A phenylalanine on a loop of acetaldehyde dehydrogenase from Paracoccaceae was the landmark of this site, offering an aromatic ring to a 68-residue minibinder. All binding outcomes described here, like the structures behind them, came from computational prediction and were not measured.

Target sequence: MEATDAARALLAAIVADHGPVLLILSGGCCDGTAPMCYPEGEFLLAPDDLRIGAVDGAAVYLPAGLAPLWQGGLTLDAVPGRGGGVFSLDNGREAHFVARSAVCLKP

Starting binder: GPHYHFKSLEALIDAIEEIFRTSGLSKKLERRYLRVKREAEDPAKFQRDALEVFANLVRMRDAKRAAQ

Here is the predicted structure of the unmutated complex.
């Protein structure tokens, strides 16, 4: 799947600090939806979570109930500044993950 | 939509911590949770994000129970 250089750099920094991780999309739409980054082993996927790809060896998952929101595809990006979900490994860093899709321009 | 509803943030915290107390889940995960709770600056954001933690913990507890 597609990812920007900023997302790959953030991911590499997290893996260097924490070892292998996974990403799973959290609820919401458009730019308000945050990919959550968890250490492998600290998050149990729901049976219907969909594996939608991988970025540099980190699997990316999507809850089945959110699949319609991301039909146009997903690019993993990162933007400067503190952000991300409070339990995500990007929280407190100088950048945080965002998911990009053209179909999330409207509800 | 969300699958779980809580009367208050305190009720959500109580439910999360009860799972940690009773289910023998990862101590590393519990330490991360407690650090995040201690450092949280926005209760509404914490409450939204902690719902996902609760759902995860319920799945982990239920999977552990099913393996017994």
């Amino acid at each position: 799947m597609e990812a920007t250089d900023a997302a790959r750099a953030l991911l590499a920094a997290i893996v260097a600090d924490h070892g292998p991780v996974l990403l799973i999309l959290s609820g919401g739409c458009c730019d308000g939806t945050a990919p959550m980054c968890y250490p492998e082993g600290e998050f149990l996927l729901a049976p219907d979570d969909l594996r939608i790809g991988a970025v540099d060896g980190a699997a990316v998952y999507l809850p089945a109930g959110l699949a319609p929101l991301w039909q146009g595809g997903l690019t993993l990006d990162a933007v400067p500044g503190r952000g991300g979900g409070v339990f995500s490994l990007d929280n407190g860093r100088e950048a945080h993950f965002v998911a990009r899709s053209a179909v999330c321009l409207k509800p | 939509g969300p699958h779980y509803h809580f009367k208050s943030l305190e009720a959500l915290i109580d439910a999360i911590e009860e799972i940690f107390r009773t289910s023998g889940l990862s101590k590393k995960l519990e330490r991360r949770y407690l650090r995040v709770k201690r450092e949280a600056e926005d209760p509404a954001k914490f409450q939204r994000d902690a719902l996902e933690v609760f759902a995860n913990l319920v799945r982990m507890r239920d999977a552990k129970r099913a393996a017994q």

That phenylalanine was the target's F87, and the binder surrounded it with Y33 and V36 from helix 2 and F46, D49, A50 and V53 from helix 3. A second target loop, from E42 to A46, met the binder's L29, R32, N56, R59 and M60.

The first step, V36->I in helix 2, was predicted to be advantageous and became the running best. Isoleucine rested against the target's V86 and F87, just as valine had. Its extra carbon probably filled the space beside these nonpolar side chains more snugly.

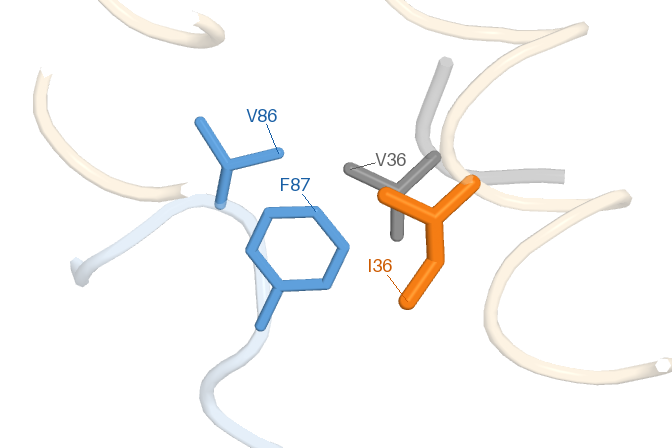
V36->I beside the target's V86 and F87, with the old side chain gray, the new one orange and target residues blue. Each close-up shows one of several predicted models, with close polar atoms joined by dashes; the text follows the consensus of the predictions, so the two can differ.

Next came R32->H in helix 2 with A50->L in helix 3, a pair predicted to be severely damaging. Arginine had formed a salt bridge with the target's E42 and a hydrogen bond to the F87 backbone, while alanine lay against F87. The variant could not be placed reliably. Lost reach and charge at 32 or crowding at 50 could each have been responsible.

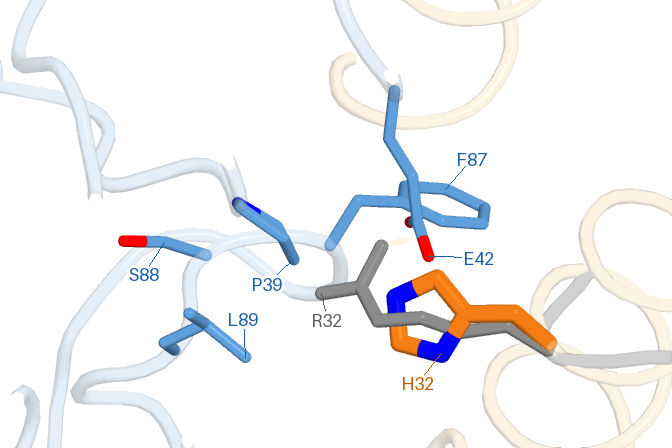
R32->H overlaid on the earlier pose, near the target's E42, F87 and L89.

Two helix 3 substitutions, K45->A and E52->D, were together predicted to be advantageous, and both joined the running best. Lysine had hydrogen-bonded to the target's G84 backbone and leaned on V86, which alanine only grazed. Glutamate had hydrogen-bonded to the target's Y38 and touched F43, whereas aspartate found no lasting partner. These lost contacts did not explain the gain, and neither substitution could be credited alone.

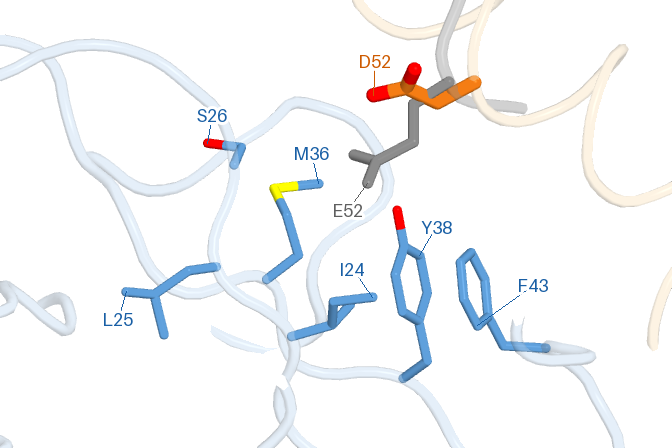
E52->D near the target's S26, Y38 and F43.

For V53->A in helix 3, the prediction was heavy damage. Valine had supported the target's F87, and with alanine no dependable binding mode emerged. Removing two methyl groups likely left a gap beside the ring.

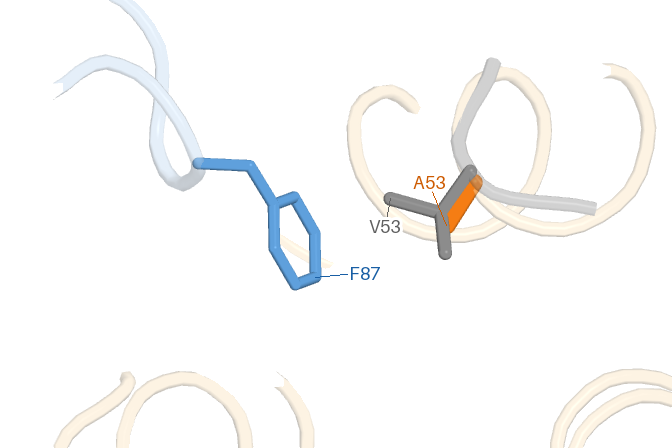
V53->A overlaid on the earlier pose, beside the target's F87.

Farther along helix 3, R59->W was predicted to be strongly damaging. Arginine had hydrogen-bonded to the target's L44 backbone while lying along L45 and A46. Tryptophan left the binder's position uncertain, perhaps because a rigid ring could not mimic that long, flexible donor.

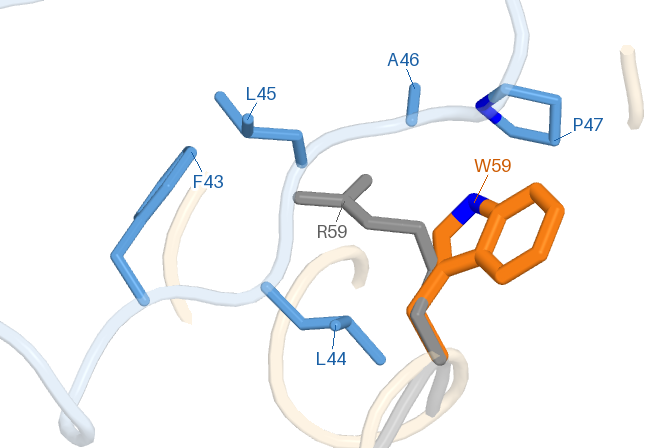
R59->W overlaid on the earlier pose, by the target's L44, L45 and A46.

The conservative R59->K was also predicted to be very damaging. Lysine made no persistent contact with the target, and the binder's N56 lost its hydrogen bond to the target's E42 backbone. Positive charge alone was apparently insufficient without the reach and geometry of the guanidinium group.

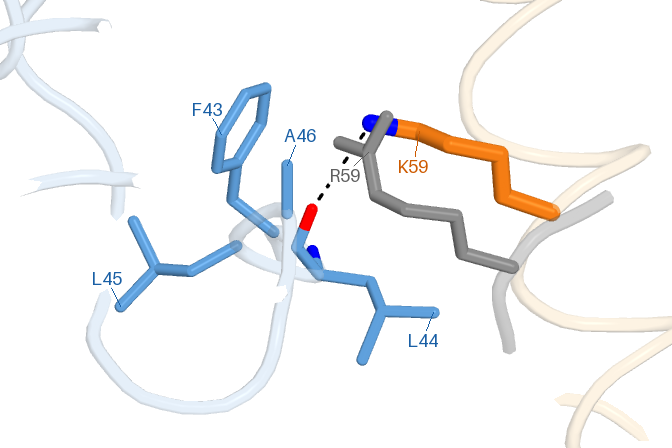
R59->K by the target's L44, L45 and A46.

Shortening the same side chain, R59->A, was predicted to do great damage too. Alanine could not replace the bond to the target's L44, and no convincing complex formed. With large, charged and small replacements all faring badly, the requirement seemed to be for arginine itself.

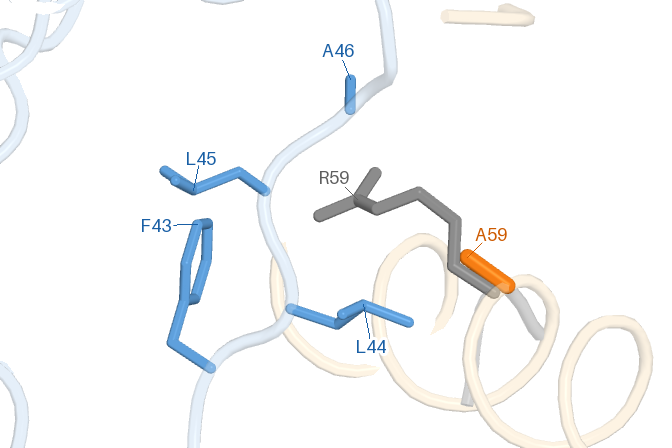
R59->A overlaid on the earlier pose, by the target's L44, L45 and A46.

In a binder loop, E41->F was predicted to be highly damaging. The glutamate had only brushed the target's R82, yet the variant had no trustworthy placement. So faint a contact did not account for the loss, though the charge may have mattered.

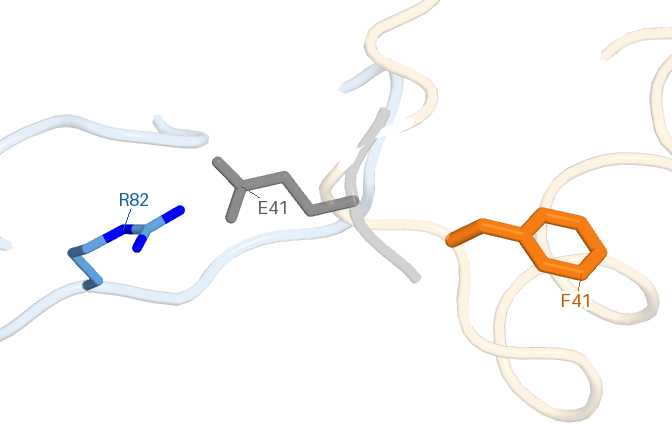
Binder E41->F overlaid on the earlier pose, near the target's R82.

The prediction for A50->E in helix 3 was severely damaging. Alanine had sat against the target's F87, and with glutamate the docking became unreliable. A larger, charged group probably suited this close nonpolar contact poorly, and a shortage of room would also fit the earlier pair containing leucine.

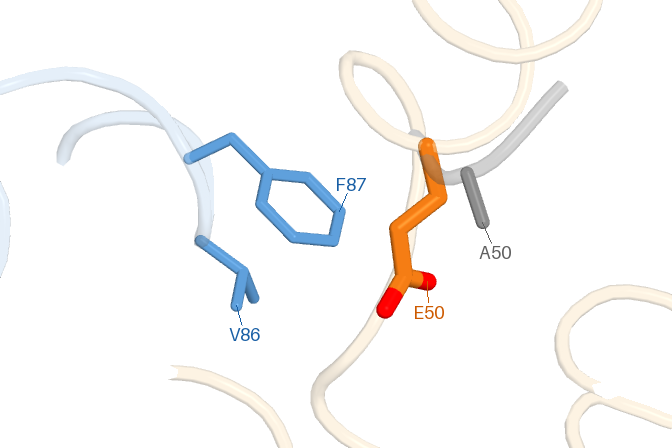
A50->E beside the target's V86 and F87.

N56->Q, also in helix 3, was predicted to be deeply damaging. Asparagine had hydrogen-bonded to the backbone of the target's E42 and L44 while touching F43. Glutamine kept the amide but gave no well-defined complex, suggesting that one extra methylene carried the group out of register with the loop.

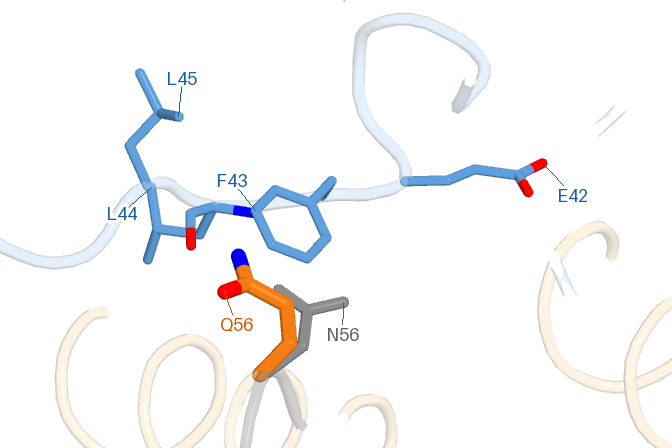
N56->Q overlaid on the earlier pose, against the target's E42, F43 and L44.

Back in helix 2, K28->V was predicted to be very damaging. Lysine had only skimmed the target's E42, but with valine the binder found no secure position. The contacts left this unexplained, although a positive charge near the glutamate could have helped at a distance.

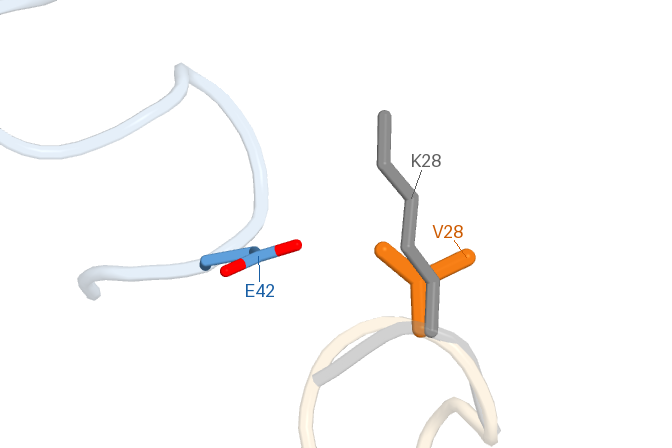
K28->V overlaid on the earlier pose, near the target's E42.

At the same position, K28->H was likewise predicted to be heavily damaging. Histidine gained a hydrogen bond to the target's E42, but the binder shifted and its R32 came away from the target's P39. Both replacements gave up lysine's length and dependable charge, which may have been worth more than a new bond.

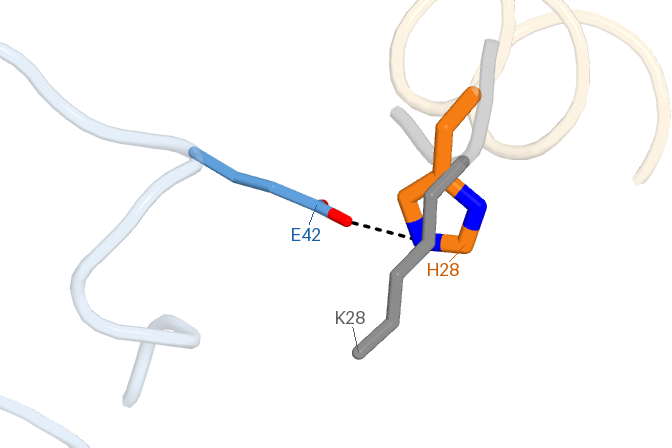
K28->H near the target's E42.

Combining R32->H in helix 2 with F46->D in helix 3 was predicted to be severely damaging. The binder moved, and histidine met the target's H18, L89 and S88 backbone in place of arginine's bonds to E42 and F87. Aspartate lay by G84, whereas phenylalanine had touched F87. That ring lost the binder's I36 and instead met its helix 1 residues I13, I16 and F20. The rearrangement could not be assigned to either substitution alone.

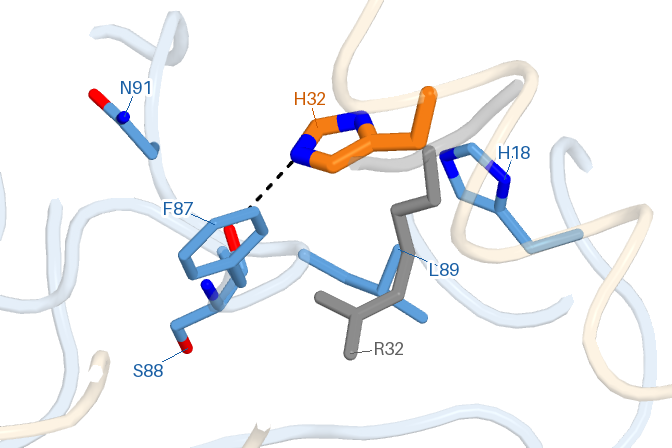
R32->H with the old binder laid onto the new pose, near the target's H18, S88 and L89.

The helix 3 pair D49->Y and R59->L was predicted to be strongly damaging. The binder's aspartate had hydrogen-bonded to the target's V86 backbone and nestled against V86 and F87, while arginine held the L44 backbone. No reliable complex remained. Since other losses of R59 had been so costly, this step said little about tyrosine itself.

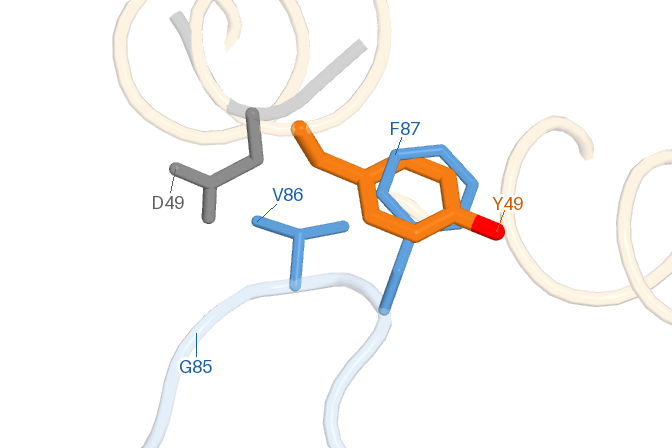
Binder D49->Y overlaid on the earlier pose, by the target's G85, V86 and F87.

Introducing I36->W in helix 2 with N56->W in helix 3 was predicted to cause major damage. Isoleucine had fitted against the target's V86 and F87, and asparagine against the E42 to L44 backbone. The variant's placement was doubtful, and either bulky ring might have held the surfaces apart.

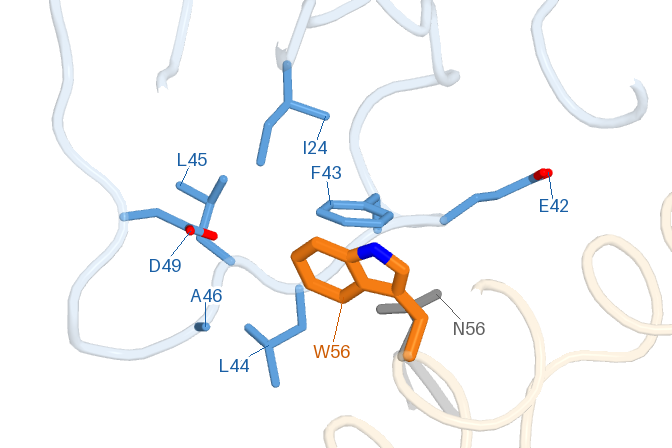
N56->W overlaid on the earlier pose, by the target's E42, F43 and L44.

On its own, D49->M in helix 3 was predicted to be highly damaging, and it produced no credible binding mode. Methionine could offer nonpolar surface to the target's V86 and F87 but was a poor substitute for the carboxylate that bonded to the V86 backbone. A short polar group seemed necessary even among these greasy neighbours.

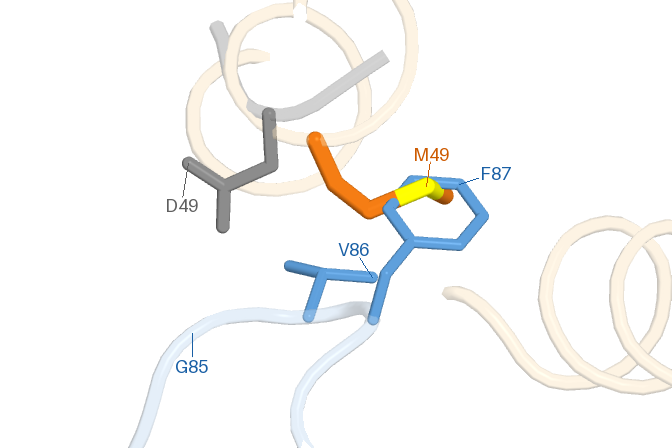
Binder D49->M overlaid on the earlier pose, by the target's G85, V86 and F87.

In helix 2, L29->Q was predicted to be advantageous and was carried into the running best. Leucine had simply rested against the target's E42. Glutamine kept that contact and added a hydrogen bond to the E42 backbone, while the binder's M60 also came to touch E42. An amide probably matched this polar edge better than a hydrocarbon did.

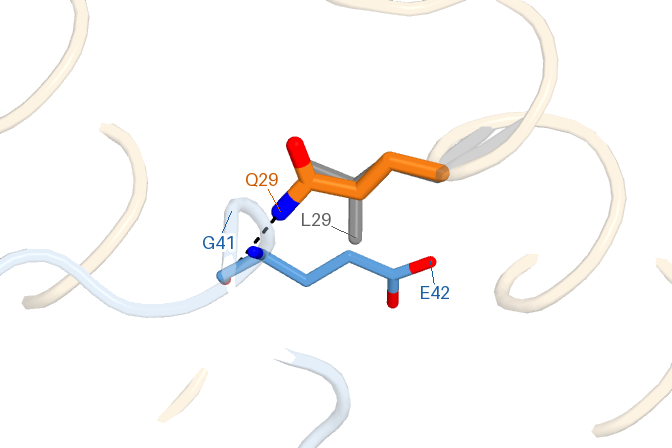
L29->Q beside the target's G41 and E42.

F46->K in helix 3 was predicted to be very damaging. Phenylalanine had lain against the target's F87, whereas lysine only just reached V86. The binder slid, bringing its I16 to F87 and its D49 to the target's M36 and Y38. As in the pair containing aspartate here, losing the aromatic partner seemed to let F87 settle elsewhere.

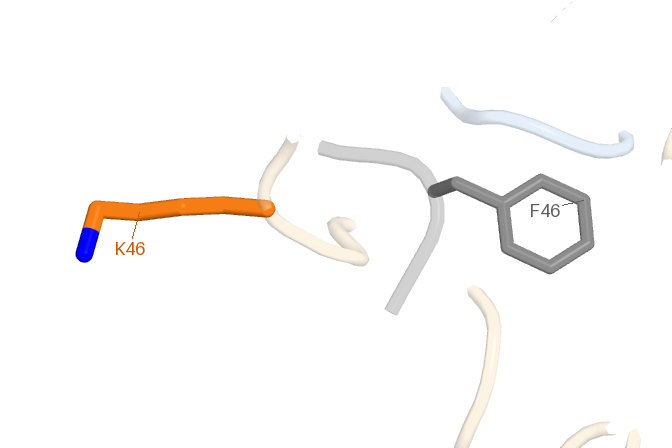
F46->K with the old binder laid onto the new pose, and no target residue near enough to draw.

Late in helix 3, A63->E was predicted to be severely damaging. Alanine had made glancing contact with the target's L44, while glutamate held no consistent contact and the binder shifted. The contacts gave no clear cause, though a carboxylate may have been unwelcome near the leucine.

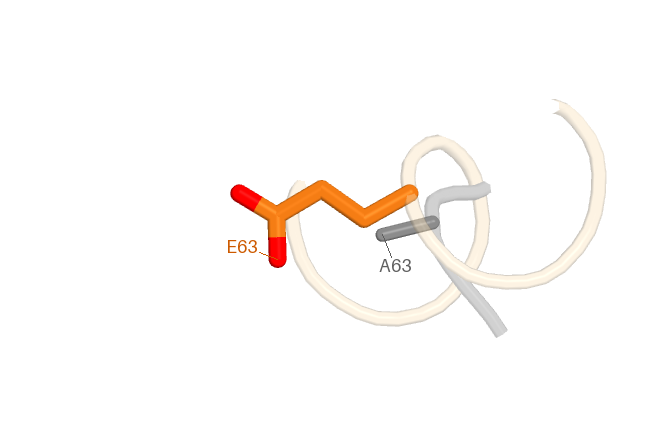
A63->E with the old binder laid onto the new pose, and no target residue near enough to draw.

The best design overall carried L29->Q, V36->I, K45->A and E52->D. It was predicted to be far better than the start, with a confidently modelled interface.

Final binder: GPHYHFKSLEALIDAIEEIFRTSGLSKKQERRYLRIKREAEDPAAFQRDALDVFANLVRMRDAKRAAQ

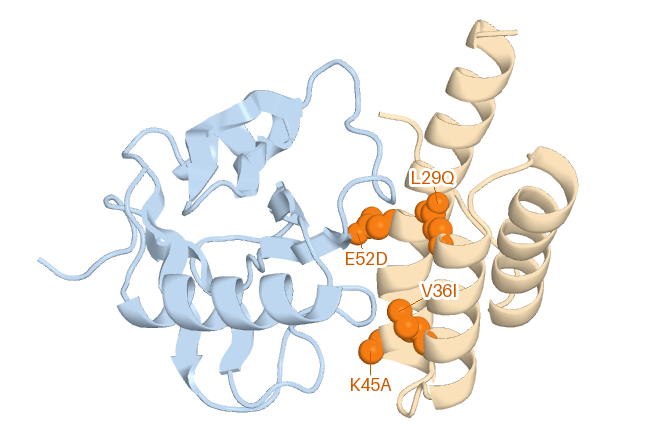
The final complex, with the target pale blue, the binder pale orange and side chains differing from the start as orange spheres.

For this target, the predictions favored a close, largely nonpolar cradle around F87, built from the binder's Y33, an isoleucine at 36, an aromatic ring at 46, a small residue at 50 and a valine at 53. Around it they favored polar side chains of the right length to meet the target's backbone: the binder's D49 for V86, Q29 for E42, N56 for E42 and L44, and R59 for L44. The binder's R32 linked the two loops through E42 and F87, and its M60 covered E42 and L44, although R32 was only changed in pairs and Y33 and M60 were never varied. The binder's long side chains at 45 and 52 were dispensable when shortened together.

The predictions disfavored charge at 46 or 50, less bulk at 53, and even conservative replacements at 56 and 59. They also argued against assuming that the rim was free to change, since the binder's K28, E41 and A63 scarcely met the target, yet every substitution tried there was predicted to be severely damaging.